# Interface edits in a minibinder against a putative transcriptional regulator

The target was a putative transcriptional regulator from Flavobacteriaceae.

Target sequence: MKIKDDFLKEIGIKISEFRESKKQKQSDLSFLTGIEKSEISRYEQGKINLTMTTLLKFSNALDVHPRDFFDFEFDLSKYQIDGSEI

Starting minibinder: MSELERKLFNKAFKQALLRGVDDFVRREESGGSGSESEEADTFDYFLLKALRAAKKIVRKLFS

Structure prediction before any mutation:
């Protein structure tokens, strides 16, 4: 189990929650970000890797700070991170 | 890992993550310096940096 995979899922949930809170469809977010609608769906499912630039595109479109995508609980002790990297 | 070490590690990691986000935003607001570093922009690298920073903090406090 990798930290990245879990974080991508949690961030995807945040993207969907912020979009739905603004009553936006995925096609609306696609238009605002310039990201293809099918990729919006993949980002929301945590099935595609992020760049920090892409995260910034989402934050601008959804009118939140990029930090807000990390507002979830996690516990690093569930991962084997002694000497390991992501 | 003790419960105290675990709590400190989680806290240090989140703080390092958020600092990394703020640093990235500041660099983008200043226009960047050519942005040739695709690896530096990846989420993988971002997480790795935050993890390494958190490990260093915990190591210092529990030496």
């Amino acid at each position: 189990m990798k930290i990245k995979d879990d974080f991508l899922k949690e961030i995807g949930i945040k993207i969907s929650e912020f979009r739905e809170s603004k009553k936006q469809k995925q096609s609306d977010l696609s238009f605002l970000t310039g990201i293809e609608k099918s990729e919006i769906s993949r980002y929301e499912q945590g099935k595609i890797n992020l760049t920090m630039t892409t995260l910034l595109k989402f934050s601008n479109a959804l009118d939140v700070h990029p930090r807000d995508f990390f507002d979830f609980e996690f516990d690093l002790s569930k991962y084997q991170i002694d000497g390991s990297e992501i | 890992m003790s419960e105290l070490e675990r709590k400190l590690f989680n806290k240090a990691f989140k703080q390092a993550l958020l600092r990394g986000v703020d640093d990235f935003v500041r660099r983008e607001e200043s226009g960047g310096s050519g942005s040739e570093s695709e690896e530096a922009d990846t989420f993988d690298y971002f997480l790795l940096k935050a993890l390494r920073a958190a490990k260093k903090i915990v190591r210092k406090l529990f030496s």

All structures and effects on binding described here were computational predictions, not measurements.

## The nonpolar surface around target F7 and L76

The first candidate changed the binder by R6M and L47R. R6 had formed a salt bridge with target D75 and touched S77, while L47 had rested on target K4, F7 and I86. What followed was a large impairment of predicted binding. M6 lay against target L76 and S77 without the salt bridge, and R47 only grazed target I86. Either the lost charge pair or the new charge at a nonpolar site could have contributed. The starting design remained the running best.

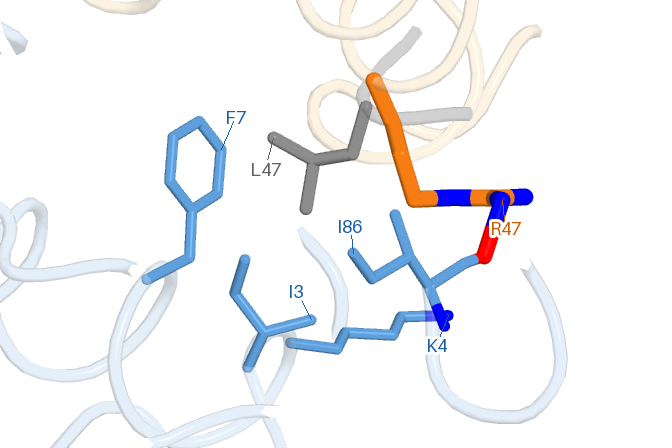
Binder edit L47R beside target I3, K4, F7 and I86, with the old side chain gray, the new one orange and target residues blue. In every panel, a dashed line is a polar contact in that particular model; the text goes by what most predictions agree on, which may be fewer bonds.

F9L shortened a side chain on the binder's first helix that had contacted target L76 and I81. Under this edit, predicted binding was better. L9 kept only the contact with target L76. Leucine may have fitted the site or the helix more comfortably, but the contacts did not explain the gain. F9L was carried forward.

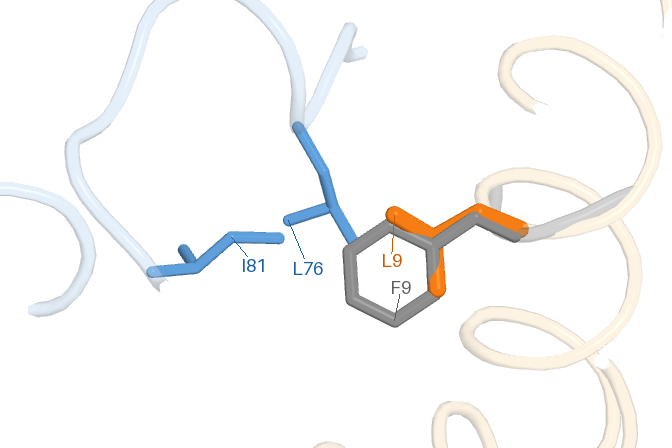
Binder edit F9L beside target L76 and I81.

The next candidate combined F13V and L48M. F13 had sat among target F7, F74 and L76, and L48, on the binder's second helix, against target M1 and I86. As modeled, the pair appeared to impair binding severely. V13 reached only target L76, M48 brushed target M1, and binder R6 and N10 lost their polar bonds to target D75. Valine was probably too small to replace the ring, although its effect was not isolated.

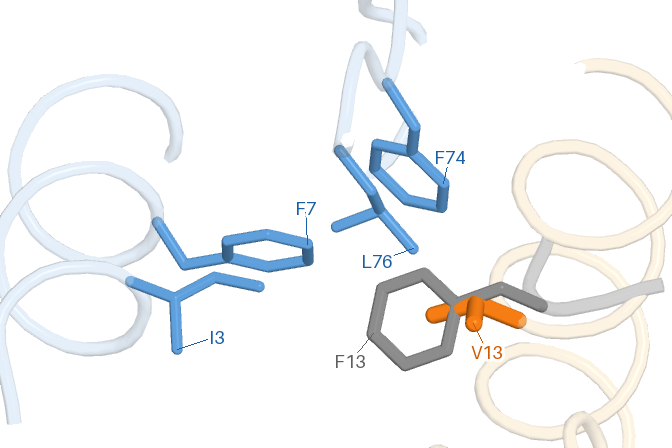
Binder edit F13V with target I3, F7, F74 and L76.

The running best was then changed by L47R alone, replacing a leucine that touched target K4 and F7. The predicted result was a large impairment. R47 still met both residues, but binder K14 lost its contact with target F74 and its hydrogen bond to the target F70 backbone. A charged group beside target F7 plausibly disturbed the fit beyond its own site.

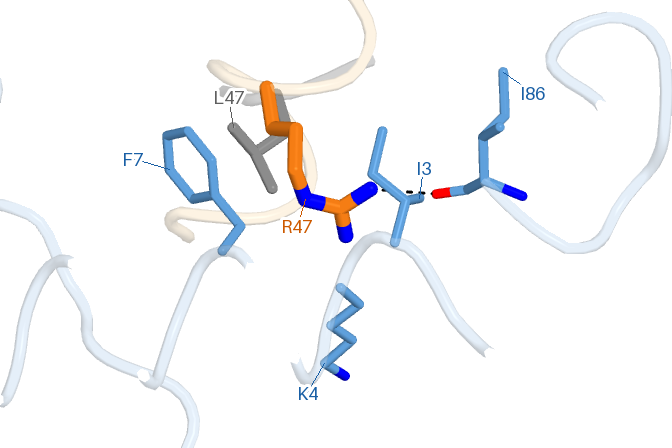
Binder edit L47R with target I3, K4, F7 and I86.

K14E reversed the charge of a binder residue that had touched target F70 and F74 and hydrogen-bonded to the F70 backbone. Under this edit, predicted binding was essentially unaffected. E14 retained only the contact with target F74, suggesting that the hydrogen bond was dispensable by itself. The edit was not kept.

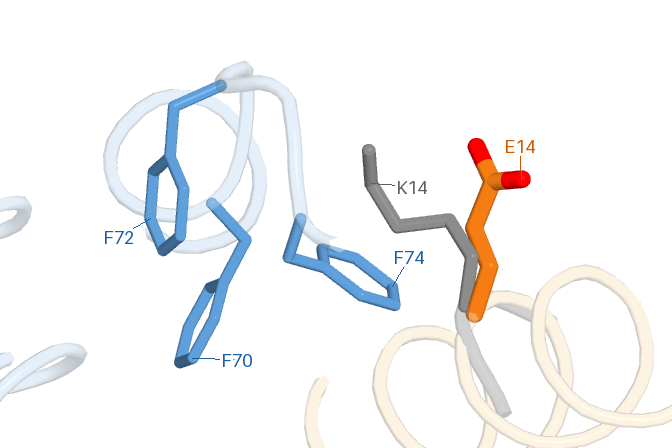
Binder edit K14E near target F70, F72 and F74.

## The target's N49–T51 loop and chain ends

T42Y enlarged a binder loop residue that had made only marginal contact with target L50. In the model, it appeared to impair binding. Y42 lay along target N49 and T51, but binder F43 lost contact with target L8, and binder F46 with target F70. Accommodating the new ring may have loosened the packing of these nearby phenylalanines.

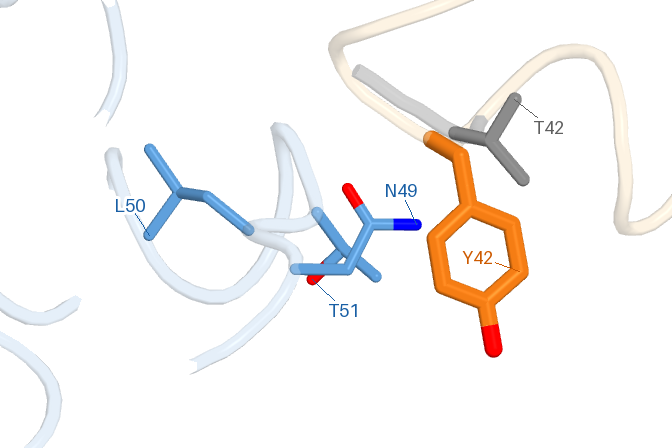
Binder edit T42Y beside target N49, L50 and T51.

The binder's second helix was changed by R52P, where the arginine had skimmed target S84, E85 and I86. A large drop in predicted binding followed. P52 made no lasting contact, and binder N10 lost its hydrogen bond to target D75. Because the arginine had touched so little, the likelier cause was distortion of the helix by proline, which cannot donate a backbone hydrogen bond.

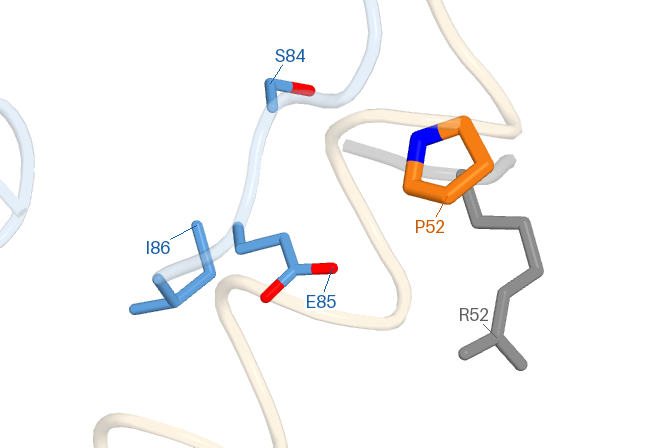
Binder edit R52P near target S84, E85 and I86.

D22Q and F43Y came together. D22 had formed a salt bridge with target R67. F43 had nestled among target F7, L8, I11, L50 and F70, with a backbone hydrogen bond to L50. Under these edits, predicted binding was far worse. Q22 scarcely reached target R67, while Y43 gained a hydrogen bond to the target K4 backbone but left target F7 and F70. The lost salt bridge and the hydroxyl in a nonpolar pocket were both plausible costs.

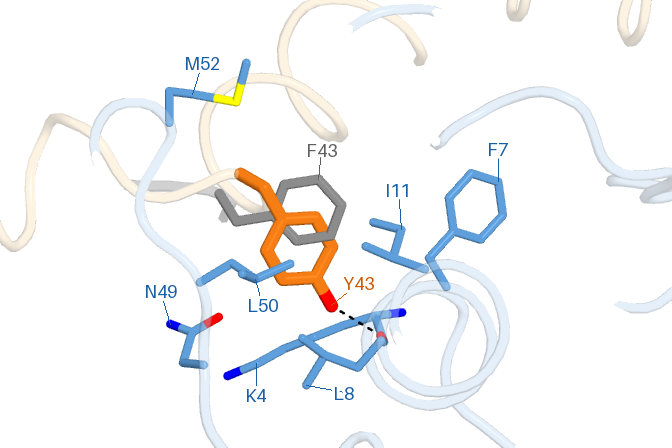
Binder edit F43Y among target K4, F7, L8, I11, N49, L50 and M52.

L48W and R52W placed tryptophans on the second helix, where L48 had contacted target M1 and I86 and R52 had grazed target S84 to I86. As modeled, they appeared to leave binding about the same. W48 only brushed target I86, and W52 found no stable partner, so the added bulk probably stayed outside the interface. Neither edit was kept.

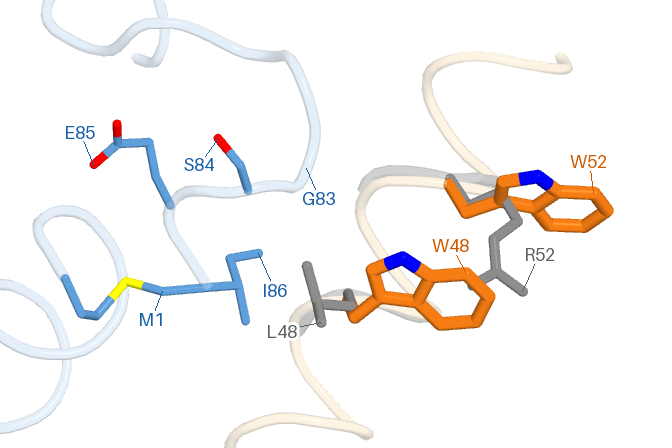
Binder edits L48W and R52W near target M1 and G83 to I86.

The binder was next changed by E38L and L48K. E38, in the loop, had made no persistent target contact, and L48 had touched target M1 and I86. What followed was an enhancement of predicted binding. L38 likewise found no steady partner, and K48 touched only target I86. Lysine may have suited the target's acidic C-terminal end, but no salt bridge appeared and the contacts left the gain unexplained. Both edits joined F9L in the running best.

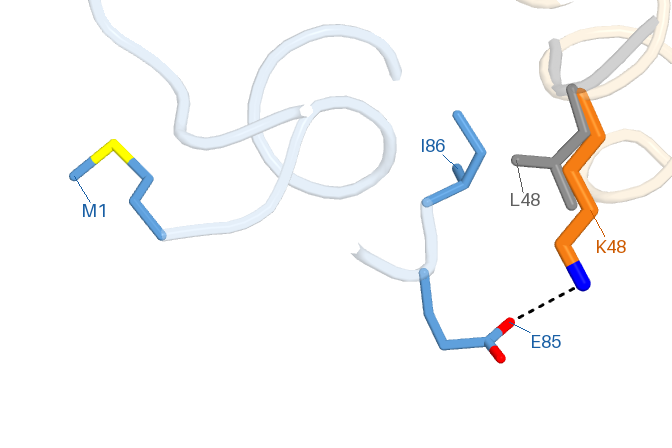
Binder edit L48K near target M1, E85 and I86.

## The pocket at target L8 and I11 and the interface rim

R6M was paired with F43D. In the running best, R6 touched target S77, and F43 filled the pocket formed by target F7, L8, I11, L50 and F70. Under these edits, predicted binding was far worse. M6 added a contact with target L76. D43 touched only target K4 and F7, forming a salt bridge with K4 and losing the backbone bond to target L50. The new charge pair seemed a poor substitute for a buried ring.

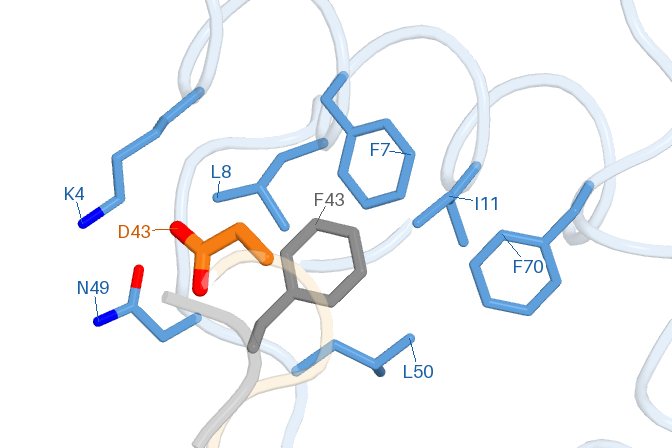
Binder edit F43D among target K4, F7, L8, I11, N49, L50 and F70.

K48V replaced the binder lysine that rested on target I86. In the model, it appeared to impair binding. V48 kept that contact, although binder L17 lost target F74 and binder F46 lost target F70. Valine's low helix propensity or the removal of positive charge could have been responsible. The result supported lysine here without establishing whether E38L had also helped.

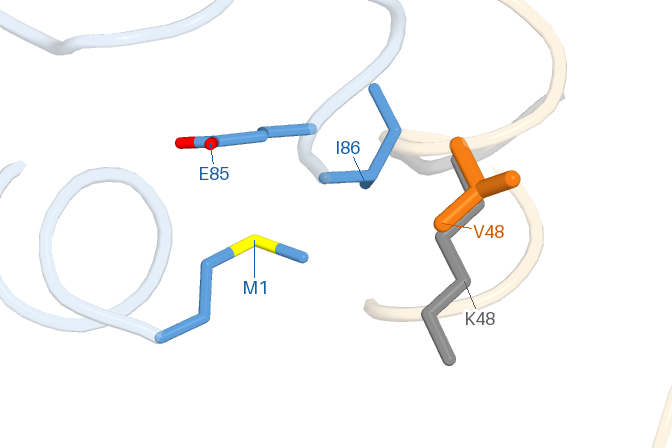
Binder edit K48V near target M1, E85 and I86.

The binder was changed by F43D alone, removing the ring from among target F7, L8, I11, L50 and F70. The predicted consequence was impairment. The binder shifted on the target, D43 again paired with target K4 and touched F7, and binder F13 lost contact with target F7. This suggested that F43 anchored the binder's position. The drop was smaller than with R6M included, hinting that the methionine had added a cost.

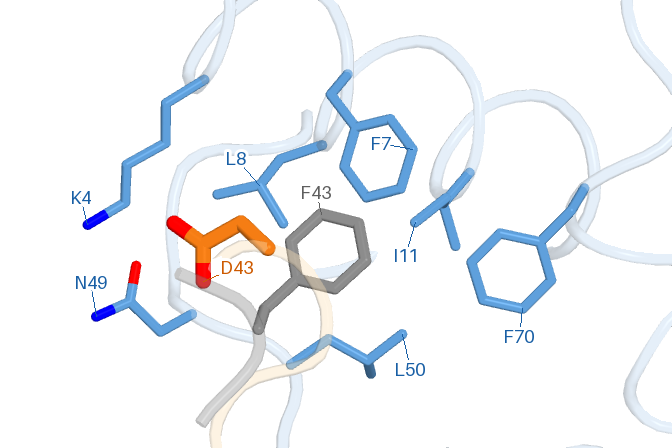
Binder edit F43D with target K4, F7, L8, I11, N49, L50 and F70.

## The target surface beneath both binder helices

R6M was then combined with F46V. R6 had touched target S77, and F46 had spanned target M52 and F70. Under this pair, predicted binding was worse. M6 contacted target L76 and S77, V46 reached only target M52, and binder N10 no longer packed against target D75. The shorter valine may have left a gap beside target F70, but the two effects could not be separated.

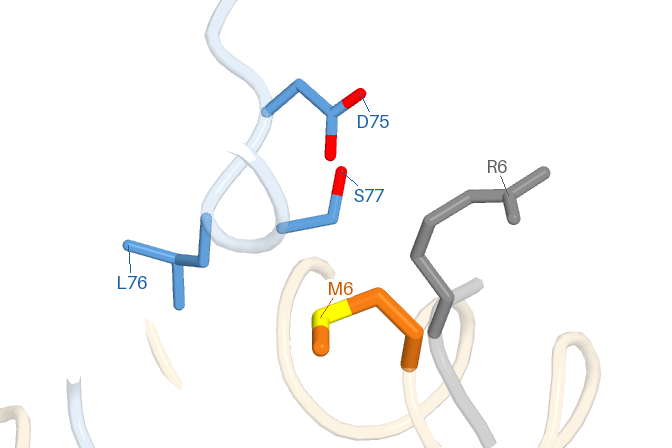
Binder edit R6M beside target D75, L76 and S77.

F13L and V21K both altered the first helix. F13 had contacted target F7, F74 and L76, and V21 had lain against target P66, R67 and F70. As modeled, the pair appeared to impair binding severely. The binder could not be placed reliably, so no new contacts could be assigned. Loss of the aromatic ring, a positive charge beside target R67, or both may have undermined this helix's fit.

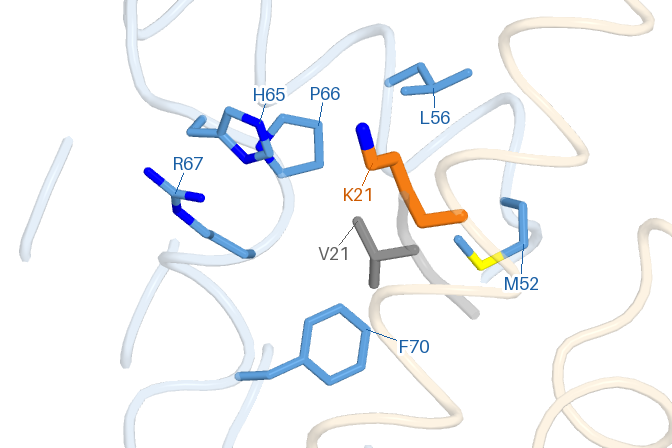
Binder edit V21K with target M52, L56, H65, P66, R67 and F70.

The running best, now carrying K48, was changed by L47R at the leucine touching target K4, F7 and I86. A large impairment of predicted binding followed. R47 held no stable contact, and binder K14 and L17 both lost target F74. Arginine had now fared badly whether or not it reached the target, consistent with a need for a nonpolar side chain here.

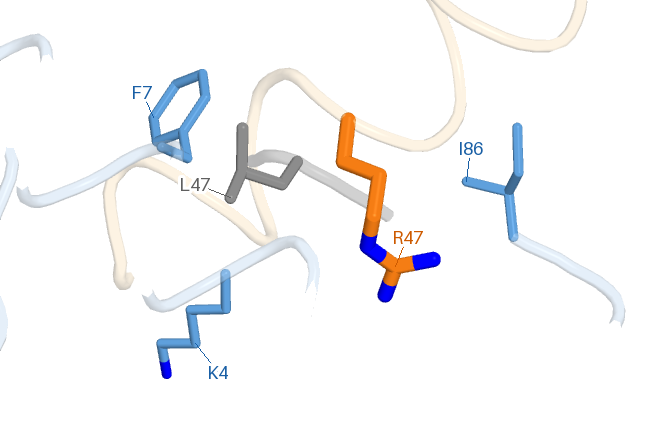
Binder edit L47R beside target K4, F7 and I86.

L18K and L47F replaced a leucine on each binder helix. L18 had touched target R67, and L47 target K4, F7 and I86. Under these edits, predicted binding was far worse. K18 added contact with target F70 and a salt bridge with target D71, and F47 exchanged target I86 for I3. However, binder F13 and K14 both lost target F74. The larger ring or the new charge pair may have displaced the first helix, and neither was tested alone.

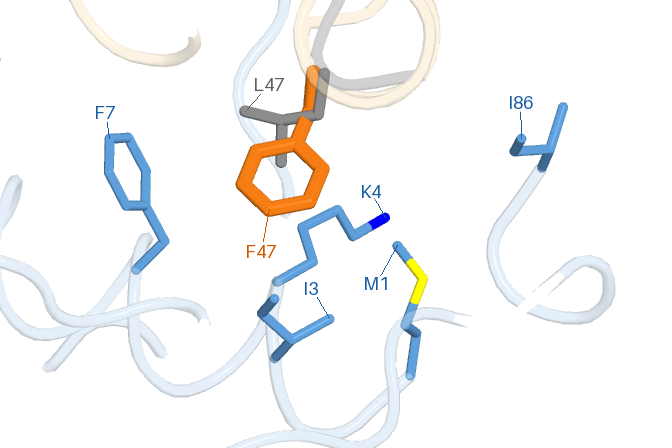
Binder edit L47F among target M1, I3, K4, F7 and I86.

## The binder loop and the interface hydrogen bonds

F43Y alone added a hydroxyl to the binder ring enclosed by target F7, L8, I11, L50 and F70. In the model, it appeared to impair binding. The binder moved, and Y43 touched only target K4 and F7, without the backbone bond to target L50. Together with the aspartate results, this suggested that the pocket disfavored polar groups, even on an aromatic ring.

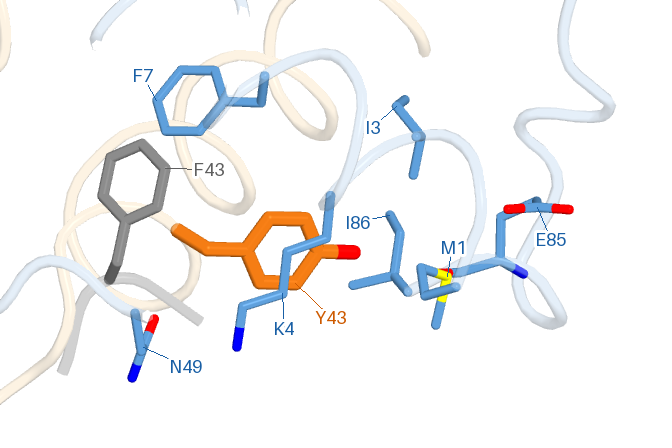
Binder edit F43Y with target M1, I3, K4, F7, N49, E85 and I86.

The binder was changed by N10S and D41S. N10 had hydrogen-bonded to target D75 and the L76 backbone, and D41 to the backbones of target M52 and T53 and the T53 side chain. What followed was impairment of predicted binding. S10 kept only the bond to target L76, and S41 only its backbone-to-backbone bond with target M52. Binder F43 also lost its backbone bond to target L50. Serine was probably too short to sustain these networks, though each edit's share was unknown.

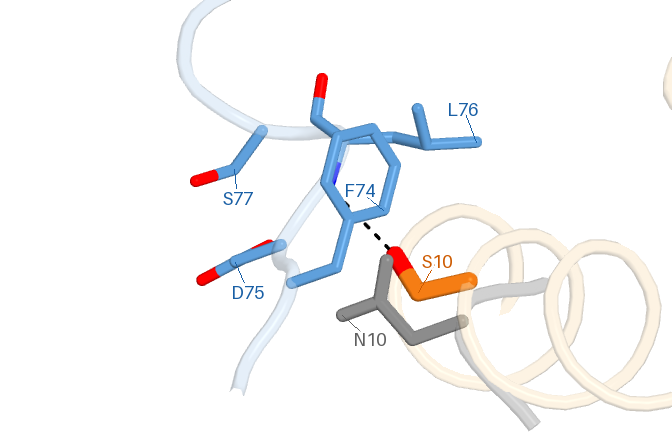
Binder edit N10S beside target F74, D75, L76 and S77.

## The whole interface

The best design overall carried F9L, E38L and L48K. It was predicted to bind far better than the starting design, and its interface was modeled with confidence.

Final sequence: MSELERKLLNKAFKQALLRGVDDFVRREESGGSGSESLEADTFDYFLKKALRAAKKIVRKLFS

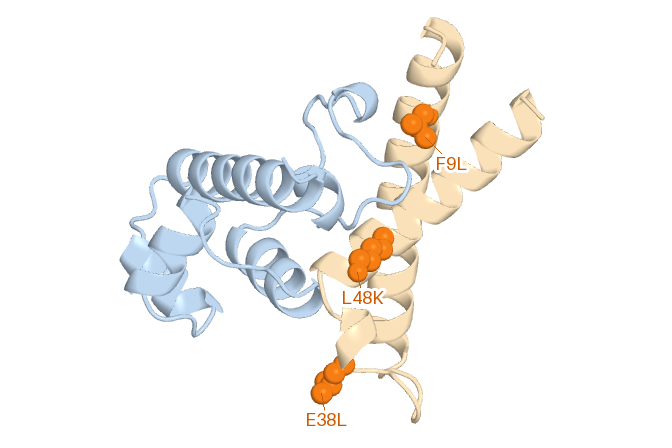
The final complex, with the target pale blue, the binder pale orange and the side chains changed by F9L, E38L and L48K as orange spheres.

The predictions favored a closely fitted nonpolar core around target F7. The clearest preferences were for phenylalanine at binder position 43, in the pocket lined by target L8, I11, L50 and F70, and for leucine at binder position 47. Binder F13, V21 and F46 extended this core and appeared worth keeping, although they were changed only in paired edits.

Around the core, the predictions favored retaining binder N10 against target D75 and L76, binder D41 at the start of the target helix bearing M52 and T53, and binder D22 opposite target R67, again on evidence from paired edits. The gains arose outside the core, with leucine at binder position 9 and with lysine at 48 accompanied by leucine at 38. Binder position 14 tolerated a charge reversal, and 48 and 52 together tolerated tryptophan.

The predictions disfavored polar or charged groups in the core, proline within the second helix, valine at binder position 48 and tyrosine at binder position 42. New salt bridges and added surface contacts did not rescue candidates whose core packing had been disturbed.